Target, an AAA-ATPase-like domain-containing protein from Bacteroidales (possibly a single domain of it): MDCIVETPDYIYIFEFKLDGTADEALRQIEEKGYARPYESDERTLYKIGVSFSSQTGTIDGWKMQG

Starting antibody Fv: VH: QVQLKQSGPGLVQPSQSLSITCTVSGFTSTSNEDHWVRQSPGKGLEWLGVIFTDGDTDYNTPFTSRLSINKDNSKSQVFFKMNSLQSNDTAIYYCARTNQSIFTVITYWGQGTLVTVSA VL: DILLTQSPVILSVSPGERVSFSCRASQSIFNYLHWYQQRTNGSPRLLIKYASTLADGIPSRFSGSGSGTDFTLSINSVESEDIADYYCQQDYRFPYTFGAGTKLELK

Predicted starting complex, target first:
Amino acid sequence: MDCIVETPDYIYIFEFKLDGTADEALRQIEEKGYARPYESDERTLYKIGVSFSSQTGTIDGWKMQG
Amino acid sequence: QVQLKQSGPGLVQPSQSLSITCTVSGFTSTSNEDHWVRQSPGKGLEWLGVIFTDGDTDYNTPFTSRLSINKDNSKSQVFFKMNSLQSNDTAIYYCARTNQSIFTVITYWGQGTLVTVSA
Amino acid sequence: DILLTQSPVILSVSPGERVSFSCRASQSIFNYLHWYQQRTNGSPRLLIKYASTLADGIPSRFSGSGSGTDFTLSINSVESEDIADYYCQQDYRFPYTFGAGTKLELK
Repeated sequence: MDCIVETPDYIYIFEFKLDGTADEALRQIEEKGYARPYESDERTLYKIGVSFSSQTGTIDGWKMQG
Repeated sequence: QVQLKQSGPGLVQPSQSLSITCTVSGFTSTSNEDHWVRQSPGKGLEWLGVIFTDGDTDYNTPFTSRLSINKDNSKSQVFFKMNSLQSNDTAIYYCARTNQSIFTVITYWGQGTLVTVSA
Repeated sequence: DILLTQSPVILSVSPGERVSFSCRASQSIFNYLHWYQQRTNGSPRLLIKYASTLADGIPSRFSGSGSGTDFTLSINSVESEDIADYYCQQDYRFPYTFGAGTKLELK
């Protein structure tokens, strides 16, 4: 599941993964090409991978790449 | 208590294959990254690759043609195989696992396996 | 690949002295920089995660600072058990990379 947040200066691409890792989520952003529509955009783009644990109901992974 | 135990030391002839089993115990998380790192006098600590929760892998570029990482979650084992060893592959090989949290980082290390490639 | 450059190669200090270890990245890695200690015949031991957060069970005499490209590990009062090699490591991008290490020895 992805979520894209755009502001005047920034673009944030989030990918959420259940029972995985933040690195797996970041790989999915790359594989699905979610950043491609913004290739010519001058704003700063951040990719954020997030993982949740179904056992605890909490975030158990987070990683950001610029 | 989390432990990573590696199979014992190895003497390998040139062009042969190396296999190491890393057995993980004391861990309750279902989501993990298992990394392999080697340490040699010539190149220091060198990251070799990772296997993710879903079994996908990522290998350091020089090793993509000869490295294979697999796992068996039911036995809590990770398997490292590297083919075509040469003398410059002599090193201590480590398995290492992340501590899954909002601050994920490689935290748990095996005891290391000394691998000597004879001349 | 992201190059991590550690300096100096060797630090020689007396017990009780403050010591600092430098690590510089070839590009910004934000705070995705971790410090490990390795004693003779031992495996790496996590000391500092994310540049400045003390890992569990690590004595408070260890501290870390920095962000972006320049990072520092400090021991505010060196003890004999701190004799080891110290490595920085980045996990911002694959492949993960390590610095070449700094050896801490007592005078």

Numbering runs sequentially along each chain. Antibody residues carry the prefix VH or VL, and all others belong to the target.

The site comprises a loop (Asp19 to Thr21), a helix (Asp23, Glu24, Arg27) and a strand (Ile59 to Gln65) leading into Gly66. CDR-H1 meets the loop, CDR-H2 the helix and CDR-H3 the start of the strand. VL covers the rest of the strand and also reaches Asp23.

Every structure and outcome here comes from computer prediction, not from an assay. Each variant is compared with its parent, the best design up to that point.

## Variant 1

VH Thr104Tyr + VL Phe94Tyr is predicted to be very harmful. In the parent, VH Thr104 of CDR-H3 only grazes Asp60 and Gly61, while VL Phe94 of CDR-L3 rests against Asp23. The variant cannot be placed on the target with confidence. A large ring may not fit where the threonine sat, but the two mutations cannot be judged separately, and both are dropped.

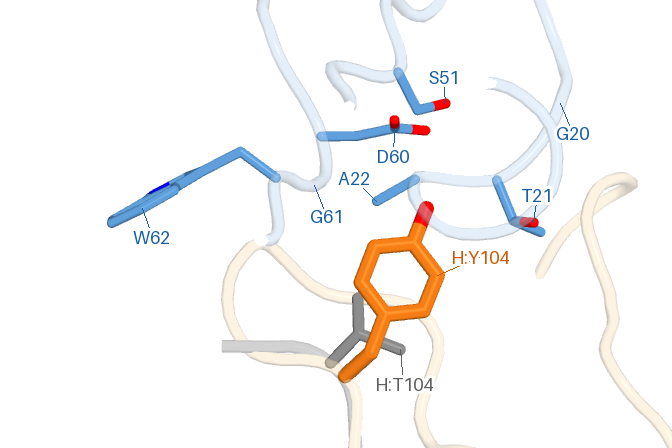
VH Thr104Tyr near target Asp60, Gly61 and Trp62, with the old side chain gray, the new one orange and target residues blue. These views use one predicted model apiece and draw its polar contacts as dashes; the text counts only contacts that most of the models share.

## Variant 2

VH Thr30Gln + VL Tyr32Gln is also predicted to be strongly harmful, and yields no reliable complex. VH Thr30 of CDR-H1 has only marginal contact with Asp19 and Gln55. VL Tyr32 of CDR-L1 does more, lying against Lys63 and hydrogen bonding to the Met64 backbone. Glutamine offers no flat ring for the lysine's hydrocarbon stem, so this is the likelier, though unproven, cause. The parent stays.

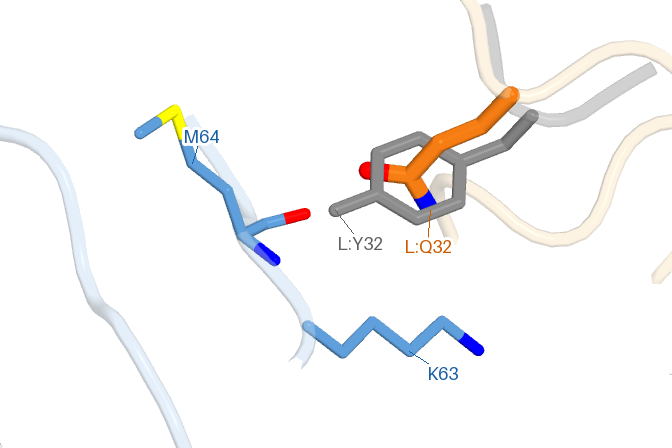
VL Tyr32Gln beside target Lys63 and Met64.

## Variant 3

VH Asp54Arg is predicted to be helpful. The CDR-H2 aspartate makes a backbone hydrogen bond to Glu24, but also holds its negative charge near that acid. Arginine makes no consistent target contact here. VH Thr53 loses its own backbone bond to Glu24, and VH Asp56 is no longer close to the like charge of Glu31. Since the design improves while losing hydrogen bonds, relief of repulsion is the probable reason. This variant becomes the parent.

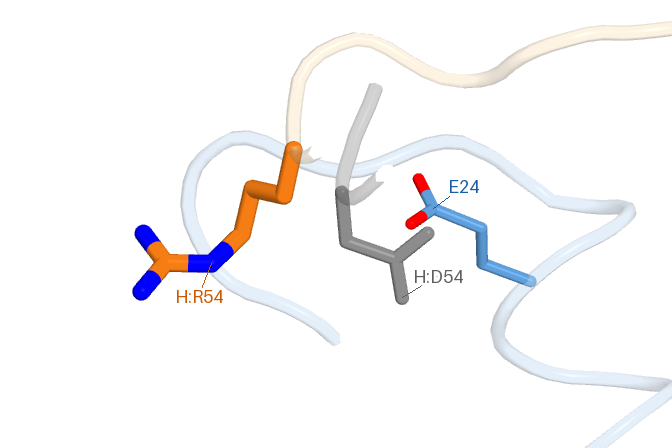
VH Asp54Arg beside target Glu24.

## Variant 4

The CDR-L3 pair VL Phe94Tyr + VL Tyr96Ala is predicted to be harmful. VL Tyr94 keeps the packing on Asp23 and adds a hydrogen bond to it. VL Ala96, however, cannot replace the tyrosine's bonds to both Asp23 and Lys63, which link helix and strand. The salt bridge from VH Asp58 to Arg27 and the packing of VL Arg93 on Gln65 also disappear. These losses seem to outweigh the new bond, and neither mutation is kept.

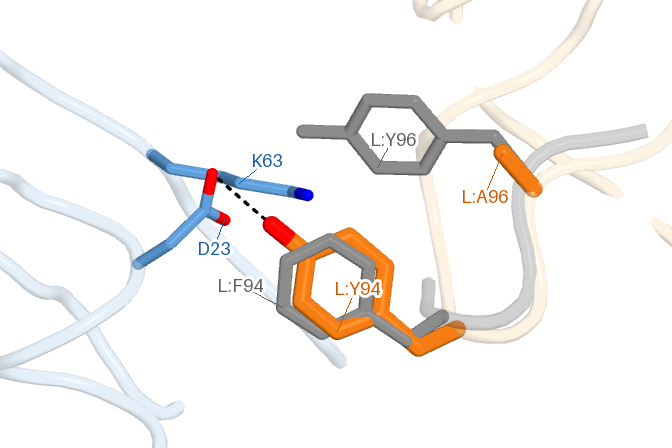
VL Phe94Tyr + VL Tyr96Ala with target Asp23 and Lys63.

## Variant 5

For VH Thr57Ser + VH Ile102Phe, the predicted effect is helpful. VH position 57 in CDR-H2 only brushes Arg27 with either residue. In CDR-H3, isoleucine packs on Trp62, whereas phenylalanine covers both Trp62 and Ile59. A broader nonpolar face on this hydrophobic patch plausibly explains the gain, although it is not tested alone. Both mutations pass into the new parent.

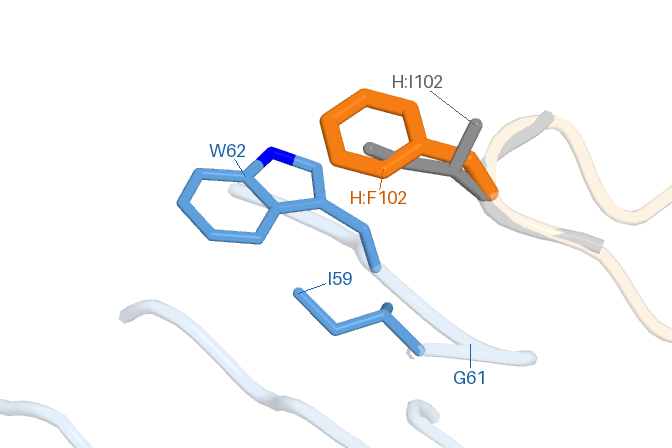
VH Ile102Phe against target Ile59, Gly61 and Trp62.

## Variant 6

VL Tyr32Lys + VL Tyr96Arg is predicted to do great harm, leaving no trustworthy binding mode. Both tyrosines engage Lys63 in the parent, one by packing and one by a hydrogen bond. Replacing them removes two rings and their hydroxyls and would bring two positive charges toward a positive residue. Either change could be responsible, and both are discarded.

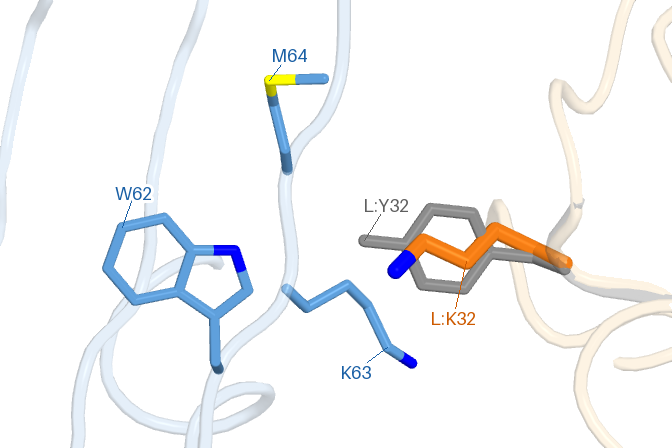
VL Tyr32Lys, laid onto the parent's pose, with target Trp62, Lys63 and Met64.

## Variant 7

VH Ser31Arg + VH Ser57Tyr is predicted to be harmful. VH Ser31 of CDR-H1 nestles against Asp19 and Gly20 and bonds to the Gly20 backbone. Arginine reaches Asp60 instead, forming a salt bridge and a backbone contact. VH Tyr57 bonds to Arg27 through its own backbone, and VH Arg54 gains bonds to the Leu18 and Asp19 main chain.

Against these gains, VH Asp58 loses Arg27, VH Gln100 stops packing on Thr21, and VH Asp56 approaches the like charge of Glu24. New bonds apparently do not repay the disturbance to existing ones, so the parent is retained.

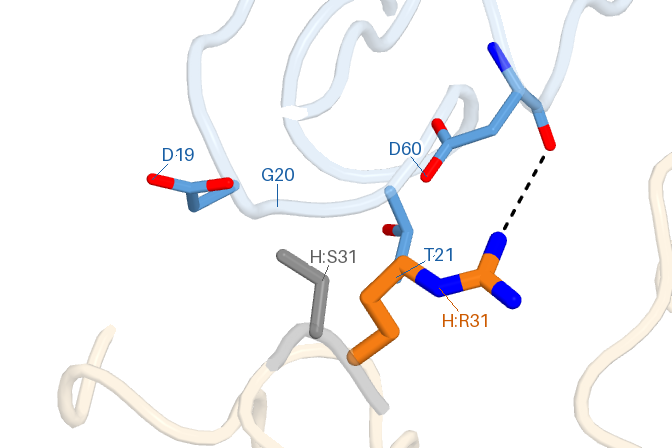
VH Ser31Arg with target Asp19, Gly20, Thr21 and Asp60.

## Variant 8

The prediction for VH Phe52Lys + VL Tyr92His is severely harmful, with no dependable placement on the target. VH Phe52 of CDR-H2 normally lies across Asp23, Glu24 and Arg27. VL Tyr92 of CDR-L3 packs on Gln65, bonds to it through its backbone and also bonds to the Gly66 backbone. Lysine might complement the helix's acids, but it lacks a ring and could repel Arg27. Blame cannot be divided, and the pair is set aside.

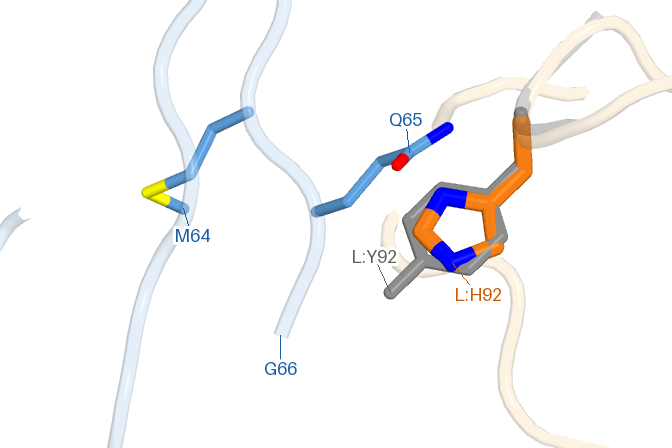
VL Tyr92His, laid onto the parent's pose, near target Met64, Gln65 and Gly66.

## Variant 9

VH Phe52His + VH Asp58Arg is likewise predicted to be highly harmful, and its complex is too uncertain to interpret. Both CDR-H2 residues contact Arg27 in the parent. Histidine offers the helix a smaller, more polar ring, and arginine would turn the VH Asp58 salt bridge into a meeting of like charges. Either may contribute, and neither is carried forward.

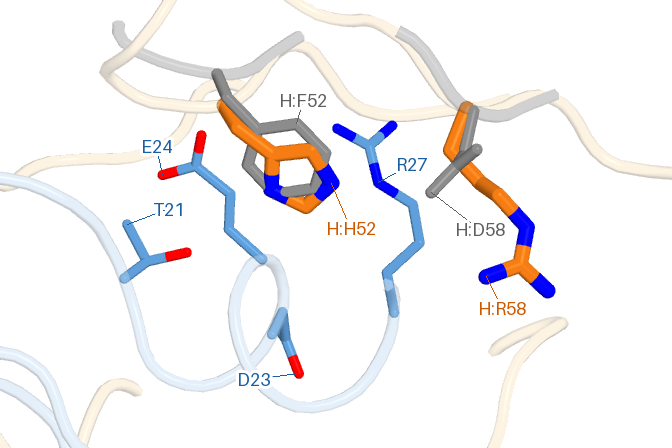
VH Phe52His + VH Asp58Arg, laid onto the parent's pose, with target Thr21, Asp23, Glu24 and Arg27.

## Variant 10

On its own, VH Asp58Leu is predicted to be harmful. Aspartate both packs on Arg27 and forms a salt bridge with it, while leucine hardly reaches it. VH Arg54 gains a bond to the Leu18 backbone, and VL Arg93 loses one to Gln65. Because leucine is similar in size to aspartate, the result suggests that the negative charge matters. The aspartate stays.

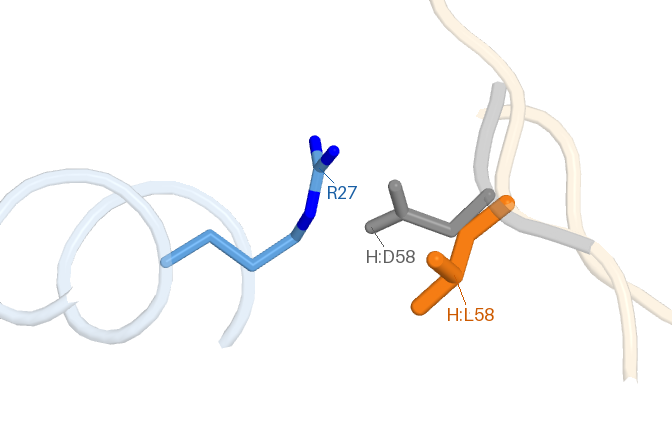
VH Asp58Leu beside target Arg27.

## Variant 11

VH Ser101Arg is predicted to be very harmful. This CDR-H3 serine pairs its backbone with those of Asp60 and Gly61, much as neighboring strands do in a sheet. Arginine loses that pairing and only skims Asp60, despite their opposite charges. VH Gln100 also leaves Thr21, and new contacts from VH Phe103 to Trp62 and from VH Arg54 to Leu18 do not compensate. A small side chain probably lets the backbones approach closely. Serine is kept.

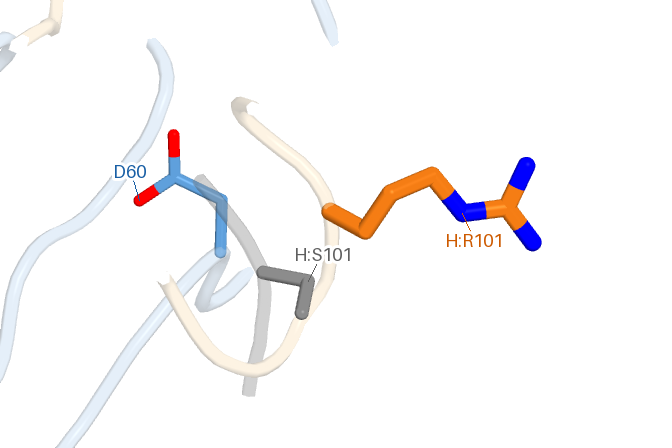
VH Ser101Arg beside target Asp60.

## Variant 12

VL Tyr92Trp carries a large predicted penalty and counts as harmful. Tryptophan keeps the backbone bond to Gln65 and spreads over Met64, Gln65 and Gly66, but loses the hydrogen bond to Gly66. VL Arg93 loses its bond to Gln65, while VH Gln100 gains one to the Gly20 backbone. The bulkier ring may fit poorly, though the contacts do not explain so large a drop. The parent is unchanged.

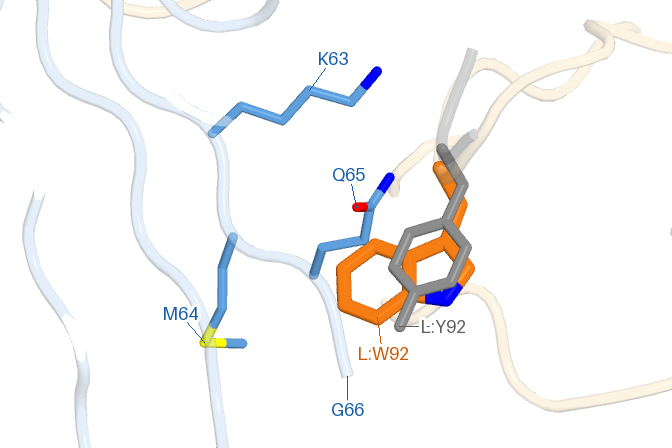
VL Tyr92Trp along target Lys63, Met64, Gln65 and Gly66.

## Variant 13

VH Thr30Ala + VL Tyr92Asn is predicted to be helpful. VH position 30 stays peripheral, with alanine just grazing Gln55. VL Asn92 keeps the backbone bond to Gln65, gives up the tyrosine's packing and Gly66 bond, and bonds to the Met64 backbone. VL Phe30 now packs on Gln65, although VL Arg93 loses its hydrogen bond there. A compact amide may suit the exposed strand and leave room for VL Phe30, but the alanine could also contribute. Both mutations enter the parent.

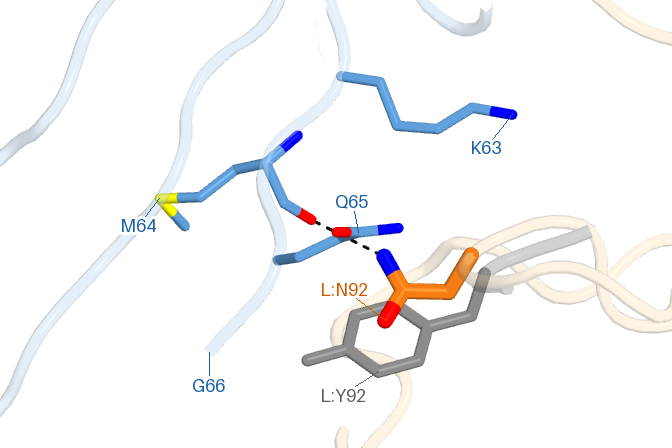
VL Tyr92Asn along target Lys63, Met64, Gln65 and Gly66.

## Variant 14

VH Asp56Ser + VL Tyr32Arg is predicted to be strongly harmful. In this parent, VH Asp56 of CDR-H2 forms a salt bridge with Arg27, which serine reduces to a hydrogen bond. VL Arg32 still packs on Lys63, but brings a like charge beside it and bonds to the backbone of Trp62 instead of Met64. VH Phe52 also loses its packing on Arg27. Charge complementarity appears to suffer in both places, and the pair is rejected.

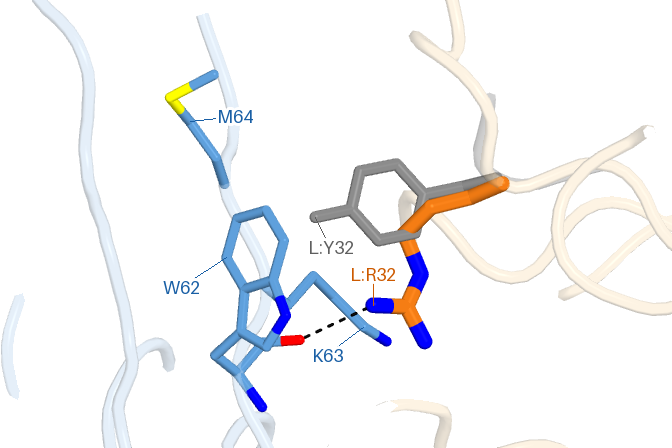
VL Tyr32Arg with target Trp62, Lys63 and Met64.

## Variant 15

VH Phe102Leu + VL Asn92Tyr is predicted to be harmful. Leucine retains Ile59 but loses Trp62, and neighboring VH Ser101 loses its backbone bond to Gly61. The restored VL Tyr92 regains its Gln65 packing and Gly66 bond at the expense of the Met64 bond, while VL Phe30 comes off Gln65 and Gly66. This fits the readings of variants 5 and 13, without isolating either position. The parent stands.

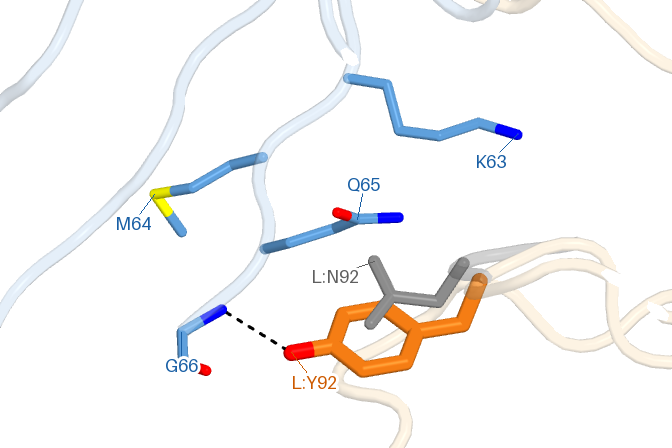
VL Asn92Tyr along target Lys63, Met64, Gln65 and Gly66.

## The resulting design

The best design is variant 13, carrying VH Thr30Ala + VH Asp54Arg + VH Thr57Ser + VH Ile102Phe + VL Tyr92Asn. It is predicted to be far better than the start, with a confidently modelled interface.

Final sequence: VH: QVQLKQSGPGLVQPSQSLSITCTVSGFTSASNEDHWVRQSPGKGLEWLGVIFTRGDSDYNTPFTSRLSINKDNSKSQVFFKMNSLQSNDTAIYYCARTNQSFFTVITYWGQGTLVTVSA VL: DILLTQSPVILSVSPGERVSFSCRASQSIFNYLHWYQQRTNGSPRLLIKYASTLADGIPSRFSGSGSGTDFTLSINSVESEDIADYYCQQDNRFPYTFGAGTKLELK

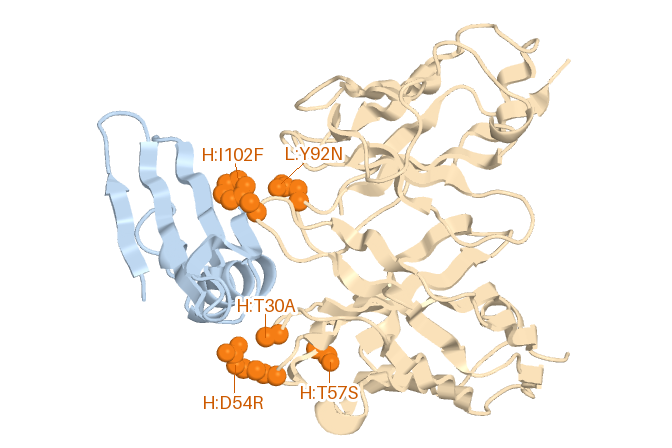
The whole final complex, with the target pale blue, the antibody pale orange and side chains that differ from the start as orange spheres.

## What this target favors

On the helix, the predictions favor an aromatic ring at VH 52 and acids at VH 56 and VH 58 facing Arg27. At VH 54, arginine is preferred to an acid near Glu24, and in the final model it bonds to the Leu18 and Asp19 backbones. Small VH Ser31 suits the adjoining loop.

Along the strand, they favor serine at VH 101 for backbone pairing, phenylalanine at VH 102 over Ile59 and Trp62, tyrosines at VL 32 and VL 96 around Lys63, and compact, polar asparagine at VL 92. The single mutations at VH 54, 58 and 101 and to tryptophan at VL 92 give the clearest evidence, while the other preferences are inferred from pairs.

The predictions argue against positive charges beside Lys63 or Arg27, against stripping away the contacting aromatic rings, and against arginine at VH 101 or tryptophan at VL 92. Extra contacts offer no assured gain when they displace the backbone bonds and salt bridges already in place.